# Substitutions in a nanobody designed against a UPF0033 domain-containing protein

The target is a bacterial UPF0033 domain-containing protein.

Target sequence: MQTLDLTGLKCPLPILRAKKALATLDSGATLTILATDPGAPADFAAFCHHTGHELLQSSEANGVFTLVLKRK

Starting nanobody (VHH), numbered sequentially along the chain: QVQLQESGGGLVQPGGSLRLSCAASGFTVDEADMSWVRQAPGEGREWVSDILAGGPFTFYADSVKGRFTIARDNVKNTLYLLMDSLKSDDTAVYYCARRSEDDYDDSGLEYDHWGQGTQVTVSS

This is the structural model for those sequences.
């Protein structure tokens, strides 16, 4: 649905940008995150766990993480 | 009117500890993403730590991980930075800041309110 390119950004920026983007989405909408920060997969897993959003996909290719979040 | 007022800075020896406080008024501190940001003499501002609105989800700069703890007291409407194992490189003015919800800058450090700062000096 929406893709947010956060490559090149480091903690805490990927989480903060994703949080702002999720706040503009309706419940159940998805947000795709592209990130390169090595901590991003763990950070987004923790973020979704704490907030109630869902982490639908976490994958990596060529140093780029793709994380698909579902707004609670 | 939003106000942020830092306190608790001072002179401390290397290896020492300090607790900084940031008294907030004009808003509920739990409802905003809050940051500590520091500035050493002659340098730009450096992000130190965040605590996100509504919960205990926290982030730290690599330079302070394991040594600093950000905390919030919603009864006193106060943000804290607990600093342990202080080093000379931690010498700076420390600012409490509230992140903006309405505007977002590509720099990722967009804040709508700042305190006046409190000086932390680490020297033997």
């Amino acid at each position: 649905m929406q893709t947010l390119d956060l490559t090149g950004l480091k903690c805490p920026l990927p989480i903060l940008r994703a949080k702002k983007a999720l706040a503009t989405l309706d419940s159940g909408a998805t947000l795709t995150i592209l990130a390169t920060d090595p901590g991003a997969p763990a950070d987004f897993a923790a973020f979704c766990h704490h907030t109630g959003h869902e982490l639908l996909q976490s994958s990596e290719a060529n140093g780029v993480f793709t994380l698909v979040l579902k707004r609670k | 009117q939003v106000q942020l007022q830092e306190s608790g800075g001072g002179l401390v020896q290397p290896g020492g500890s300090l607790r900084l406080s940031c008294a907030a008024s004009g808003f509920t501190v739990d409802e905003a993403d809050m940051s500590w940001v520091r500035q050493a003499p002659g340098e730009g501002r450096e992000w130190v730590s965040d605590i996100l609105a509504g919960g205990p989800f926290t982030f730290y700069a690599d330079s302070v991980k394991g040594r600093f703890t950000i905390a919030r007291d919603n009864v006193k409407n106060t943000l804290y930075l607990l600093m342990d194992s202080l080093k000379s490189d931690d010498t700076a003015v420390y600012y409490c800041a509230r992140r903006s919800e309405d505007d977002y800058d590509d720099s990722g450090l967009e804040y709508d309110h700042w305190g006046q700062g409190t000086q932390v000096t680490v020297s033997s």

All structures and binding outcomes described here come from computation, not from experiment.

## R99M

R99M replaces a CDR3 arginine of the binder that rests against target L16. The design ranks lower than the starting sequence, which remains the baseline. No reliable pose emerges, but the result suggests that arginine supplies something, perhaps charge or reach, that a flexible hydrophobic side chain lacks.

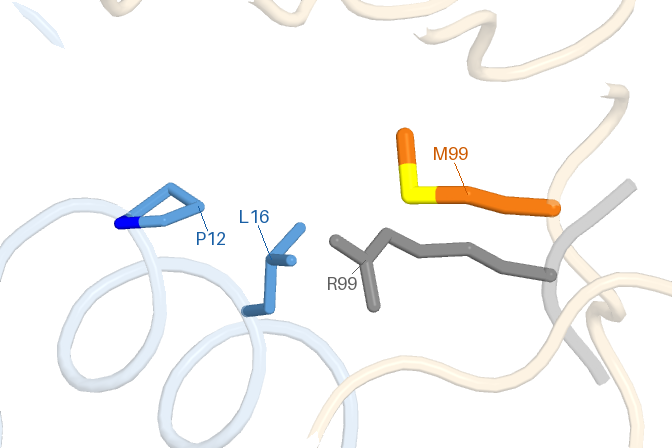
R99M near target P12 and L16, with the old side chain in gray, the new one in orange and target residues in blue. The close-ups each come from a single predicted structure, whose polar contacts are dashed; the discussion ignores those that don't recur across predictions.

## L52V+R99W+Y104D

In the baseline, L52 in CDR2 contacts target F47, R99 contacts target L16, and Y104 in CDR3 grazes target L16, R17 and K20. Substituting all three is predicted to impair binding severely. The complex cannot be modelled with confidence, so the loss cannot be traced to one position.

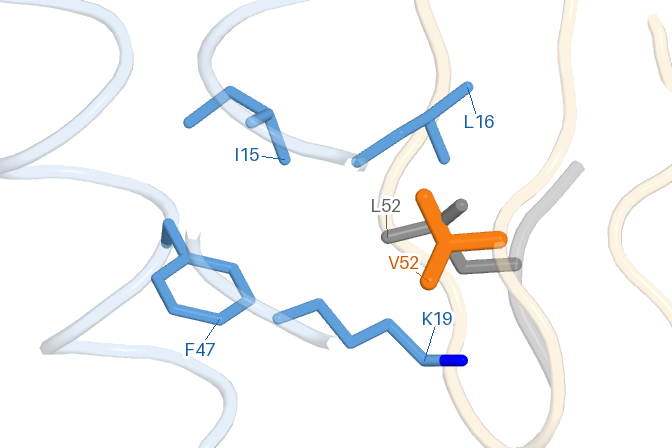
L52V with target I15, L16, K19 and F47.

## F59Y+R99V+G108D

This design adds a hydroxyl to F59, which lies against target C11, P12 and I15, shortens R99 beside target L16, and puts an acid at G108, which skims target L13. The calculation disfavors it and leaves its placement uncertain. Losing the arginine may again contribute.

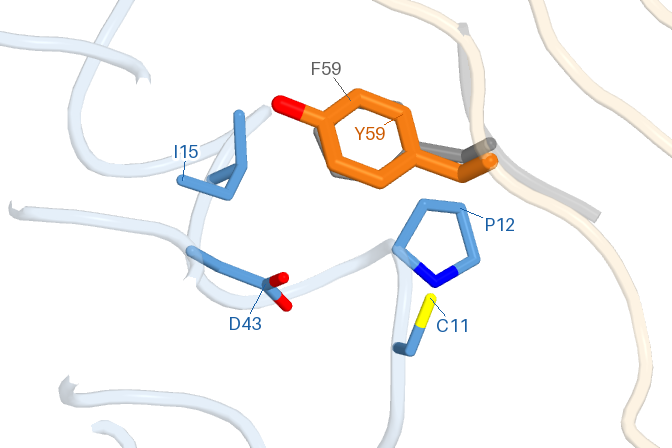
F59Y with target C11, P12, I15 and D43.

## D33S+E101R

Two binder acids are replaced: D33 in CDR1, which forms a salt bridge with target K19, and E101, at the edge of target K20. The design ranks far lower and has no dependable pose. Removing a salt bridge while adding positive charge near two lysines plausibly spoils the electrostatic match.

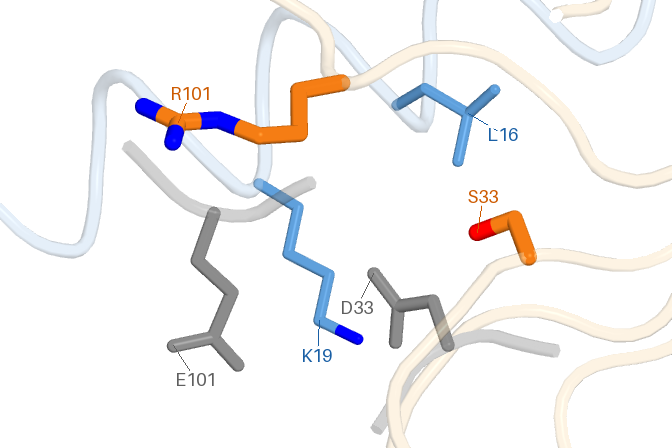
D33S+E101R with target L16 and K19.

## D33Q

D33Q alone exchanges the partner of target K19 for a longer, neutral amide. The nanobody is predicted to bind more weakly. Although its binding geometry is unresolved, this single substitution suggests that polarity cannot stand in for the charge and fit of aspartate.

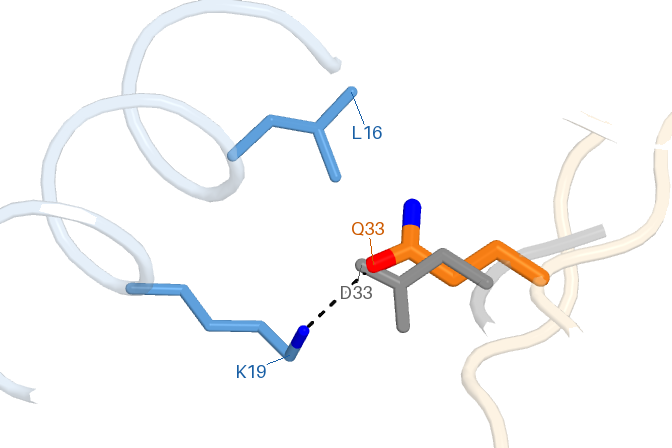
D33Q with target L16 and K19.

## D103Y

D103Y places an aromatic ring on a CDR3 residue whose backbone hydrogen-bonds to target K20. The substitution is predicted to be neutral and is not retained. The tyrosine leans against target L16 in place of that bond, so one contact may compensate for the other.

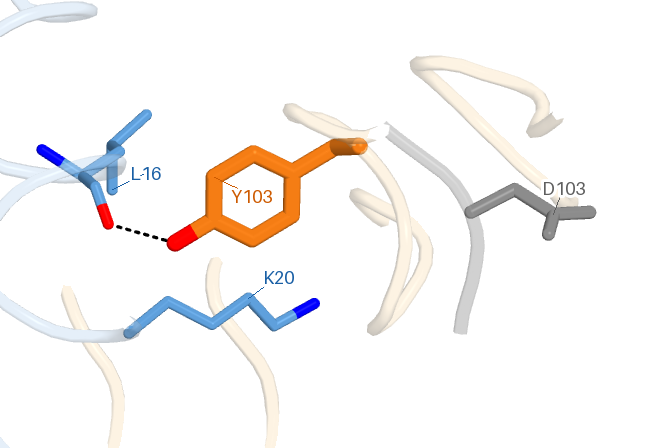
D103Y with target L16 and K20, the earlier binder superimposed on the new pose.

## D106A+G108A

Alanine replaces both D106, which makes a backbone hydrogen bond to target R17, and G108, marginally in contact with target L13. The design ranks about level with the baseline, which stays in place. A106 only brushes target R17 and A108 has no persistent contact, suggesting that the original contacts contribute little in this loop arrangement.

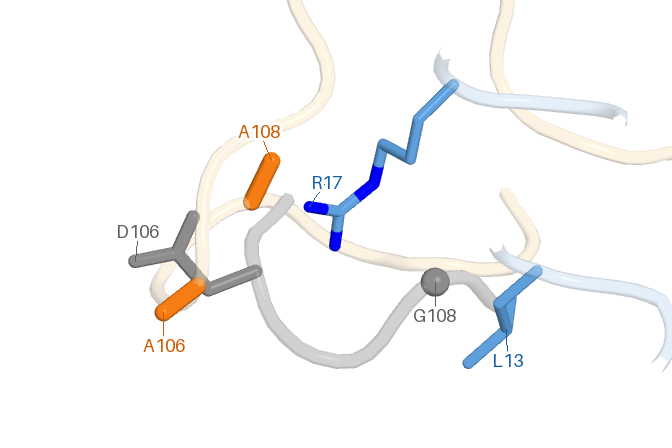
D106A+G108A with target L13 and R17.

## Y104I+D105S

Y104 lies loosely beside target L16, R17 and K20, while the backbone of D105 hydrogen-bonds to target R17. Changing them to isoleucine and serine is predicted to improve binding, and the design becomes the baseline.

I104 settles against target L16 and forms a backbone hydrogen bond to target R17, while S105 only skims target L13 and R17. Nearby, binder D102 gains a backbone hydrogen bond to target K20, and D106 a salt bridge with target R17. The pair probably lets CDR3 sit better along this helix, though neither substitution is tested alone.

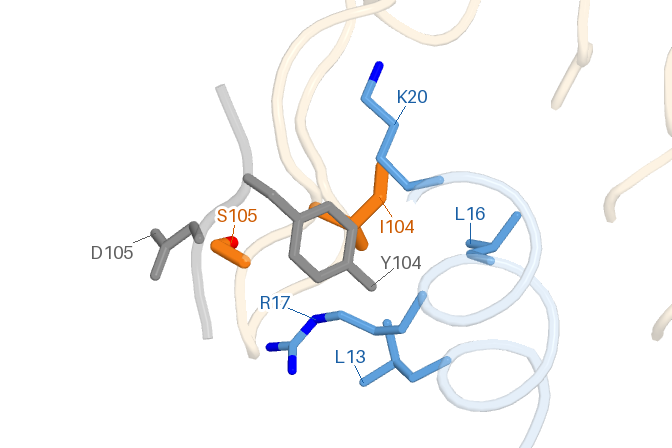
Y104I+D105S with target L13, L16, R17 and K20.

## D33Q+D102Y+S105E

These substitutions affect D33, paired with target K19, D102, bonded through its backbone to target K20, and S105, lightly touching target L13 and R17. The combination is predicted to be strongly deleterious. No trustworthy pose is available. D33Q, already disfavored alone in the starting sequence, probably accounts for part of the drop.

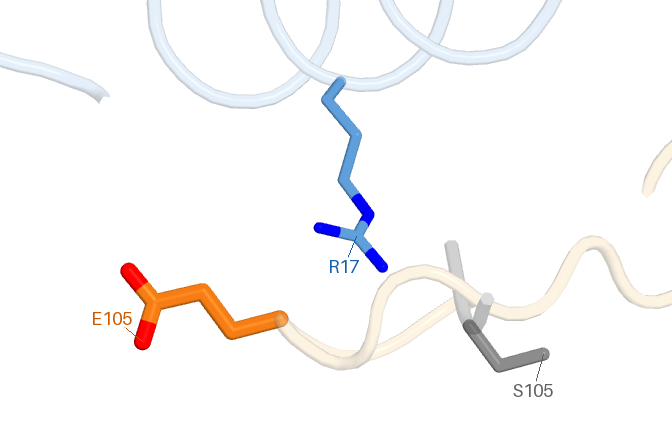
S105E with target R17, the variant superimposed on the earlier design's pose.

## D30G+F57M+Y111F

Of these three binder residues, only F57 in CDR2 has steady contacts, with target A46, F47 and H50. The design ranks higher, and all three substitutions are carried forward. M57 keeps the same partners, G30 and F111 stay out of regular contact, and binder D106 now also meets target L9. Flexible methionine may fit this helical surface better than a rigid ring, but indirect effects of the other two substitutions are also possible.

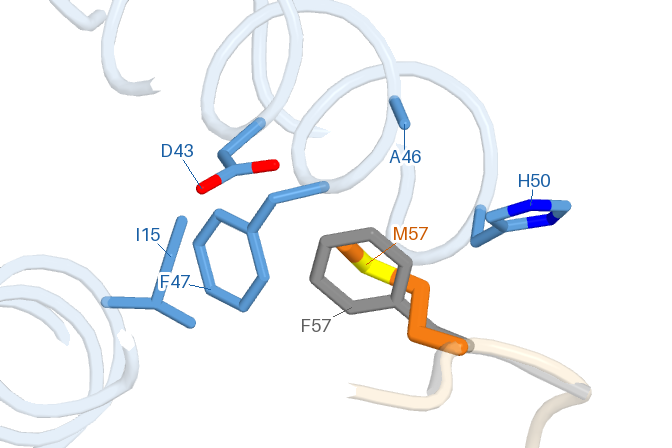
F57M with target I15, D43, A46, F47 and H50.

## D102W+S107Y

Large aromatics replace D102, whose backbone bonds to target K20, and S107, which grazes target L13. Predicted binding is essentially unchanged, and the baseline stands. Both contacts persist, although binder I104 loses its hydrogen bond to target R17. Position 102 probably tolerates tryptophan because it interacts through the main chain.

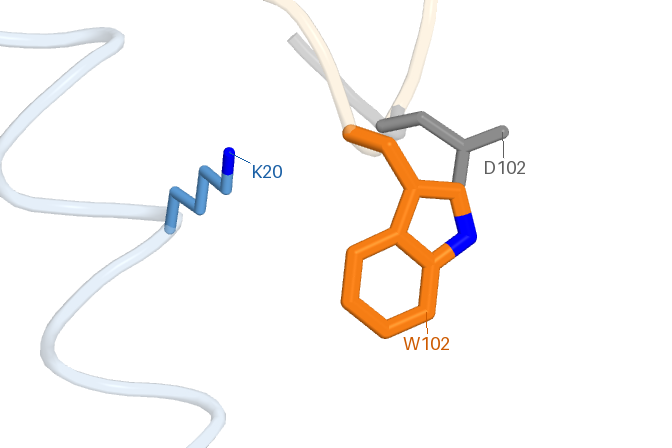
D102W with target K20.

## D50S+L52I+S105L

All three binder residues make only glancing contacts in the baseline: D50 with target P12 and L16, L52 with target I15 and L16, and S105 with target L13 and R17. The calculation strongly disfavors the design.

S50 still grazes target P12, I52 meets target K19, and L105 has no steady partner. Binder R99 comes close to the like-charged target K19. Binder I104 loses its hold on target L16, and the backbone bonds to target K20 and R17 shift from binder D102 and I104 to D103 and D106. A displaced CDR3 and charge repulsion may together explain the loss.

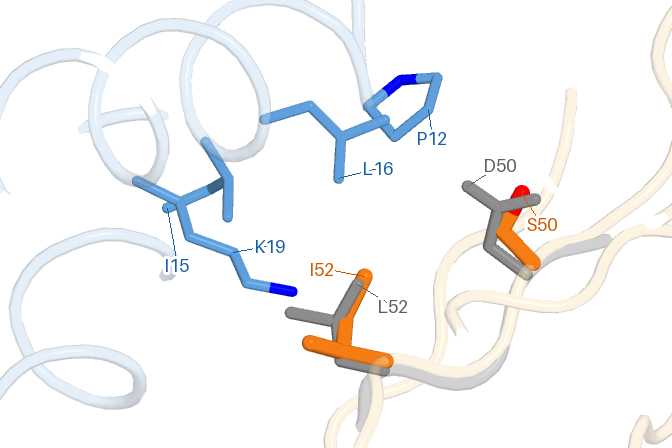
D50S+L52I with target P12, I15, L16 and K19.

## F59W+I104W

Tryptophan replaces F59, which now contacts target C11, P12, I15 and D43, and I104, which now lies against target L16, R17 and K20. The design ranks about the same and is not adopted.

W59 keeps the nonpolar contacts and hydrogen-bonds to target D43. W104 still meets target R17 and K20 but gives up target L16 and the backbone bond. Binder D33, D50 and L52 gain contacts with target L16, P12 and K19, respectively, so gains and losses may cancel.

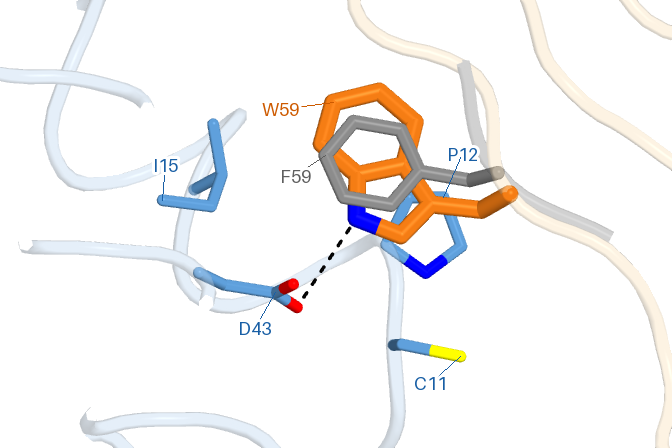
F59W with target C11, P12, I15 and D43.

## A53D+F59R+D103Y

Here A53 and D103, at the fringes of target K19 and K20 respectively, change along with F59, which covers target C11, P12, I15 and D43. The design is predicted to bind much more weakly.

D53 forms a salt bridge with target K19, R59 hydrogen-bonds to the backbone of target P12, and binder M57 reaches target I15. However, Y103 makes no lasting contact and binder D106 leaves target L9. The cost of holding a charged arginine against the largely nonpolar target C11, P12 and I15 may outweigh the new bonds.

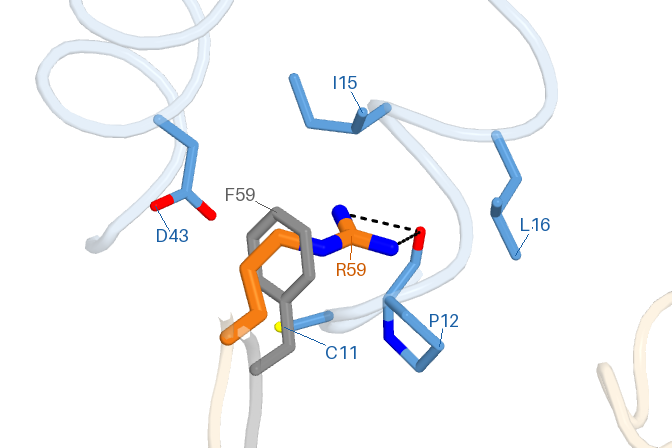
F59R with target C11, P12, I15, L16 and D43.

## L52Y+P56L

Within CDR2, L52 lightly touches target I15 and L16, and P56 rests on target H50. With tyrosine and leucine in their places, the design ranks far lower. Y52 engages target I15 and L16 more fully, but L56 loses target H50, and binder M57, F59 and D106 lose target A46, P12 and L9, respectively. Added bulk, loss of proline's rigidity, or both may shift the loop.

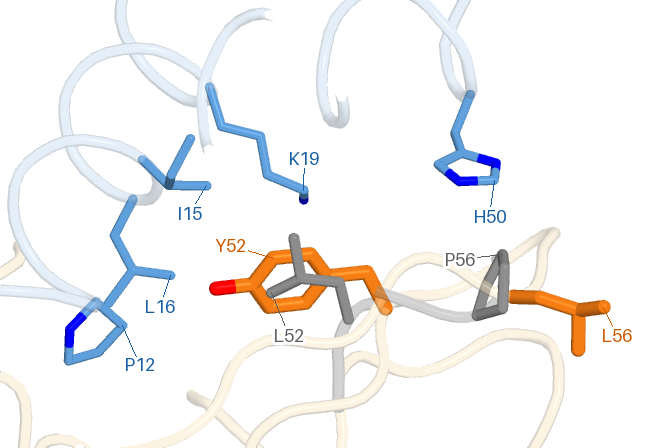
L52Y+P56L with target P12, I15, L16, K19 and H50.

## D33Y+D102E

This design puts a ring at D33, the salt-bridge partner of target K19, and lengthens D102, whose backbone bonds to target K20. The pair is predicted to impair binding greatly. E102 preserves the backbone bond, whereas Y33 trades the salt bridge for contact with target L16. The missing charge pair is the likelier cause, consistent with every other replacement of D33.

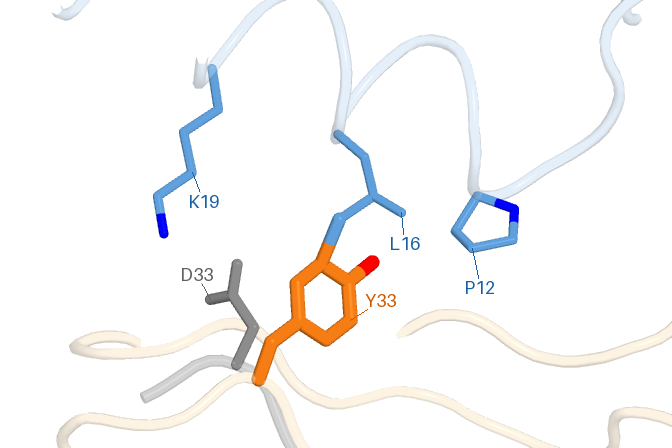
D33Y with target P12, L16 and K19.

## E110D

E110D shortens an acidic CDR3 side chain that has no stable contact with the target. The substitution is favored by the calculation and enters the baseline. D110 has no stable contact either, so the contacts do not explain the gain.

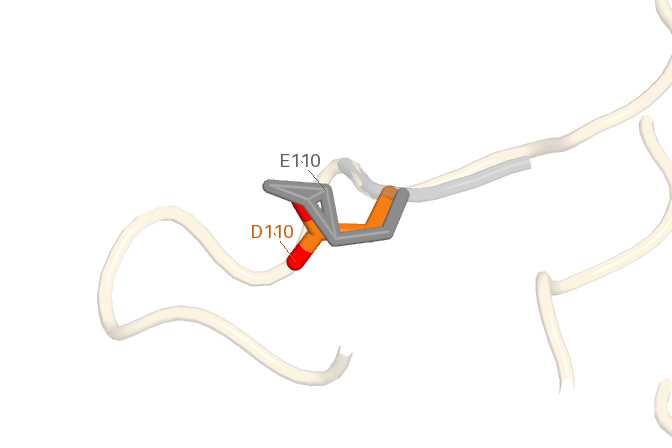
E110D, with no target residue near enough to be drawn.

## F59H+R99V+I104E

F59 covers target C11, P12, I15 and D43, R99 contacts target L16, and I104 lies along target L16, R17 and K20. Replacing them together is predicted to be highly deleterious.

H59 hydrogen-bonds to target D43 but loses target I15, and neither V99 nor E104 holds a steady contact. Binder D106 leaves target L9 and exchanges its salt bridge with target R17 for a backbone hydrogen bond. Reduced nonpolar contact around target I15 and L16 is a likely cause, though no one substitution can be singled out.

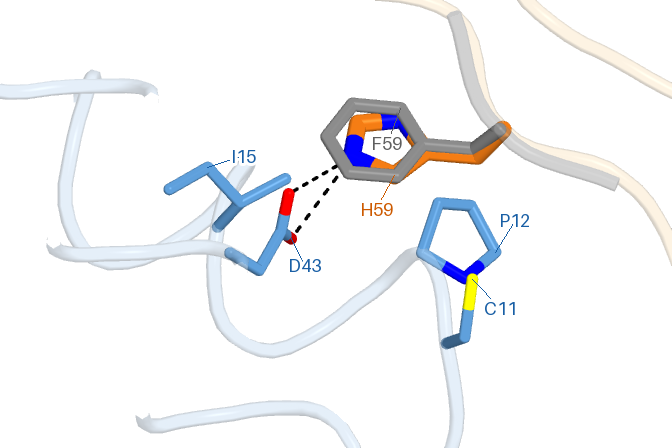
F59H with target C11, P12, I15 and D43.

## Final design: D30G+F57M+Y104I+D105S+E110D+Y111F

The best design overall is the baseline established by E110D. It ranks far higher than the starting nanobody, and its interface is predicted with moderate confidence.

Final sequence: QVQLQESGGGLVQPGGSLRLSCAASGFTVGEADMSWVRQAPGEGREWVSDILAGGPMTFYADSVKGRFTIARDNVKNTLYLLMDSLKSDDTAVYYCARRSEDDISDSGLDFDHWGQGTQVTVSS

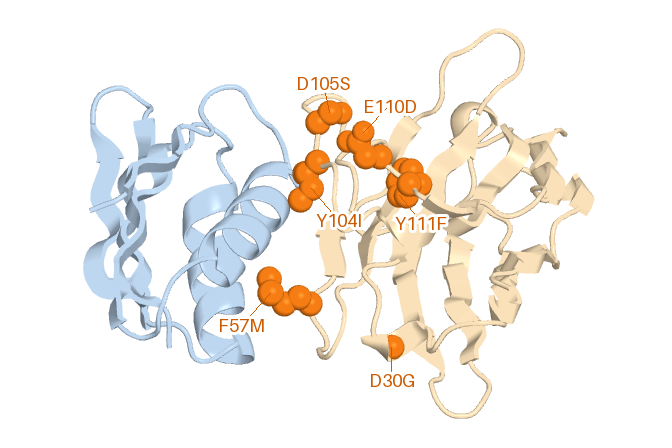
The whole final complex, with the target in pale blue, the binder in pale orange and side chains that differ from the start as orange spheres.

## What the predictions favor against this target

Along the target helix bearing L16, R17, K19 and K20, the predictions favor well-placed acids beside nonpolar contacts. Binder D33 pairs with target K19, and R99 rests on target L16. Single substitutions support keeping both. A hydrophobic residue at binder position 104, isoleucine alongside S105 in the final design, accompanies a CDR3 arrangement in which D106 reaches target R17 and L9. Binder position 102 bonds through its backbone and appears more tolerant.

At target C11, P12 and I15, the favored designs present a large aromatic at binder position 59, with framework W47 also covering target C11 and P12. Binder M57 supplies a hydrophobic side chain for target A46, F47 and H50, with P56 beside it on target H50.

The predictions argue against removing D33 or R99. Less directly, because these substitutions come in combinations, they disfavor arginine or histidine at binder position 59, an acid at 104, and reshaping CDR2 at 50, 52 and 56. A new hydrogen bond or salt bridge does not ensure a higher rank, and positions without steady target contact, such as binder 110, can still affect predicted binding.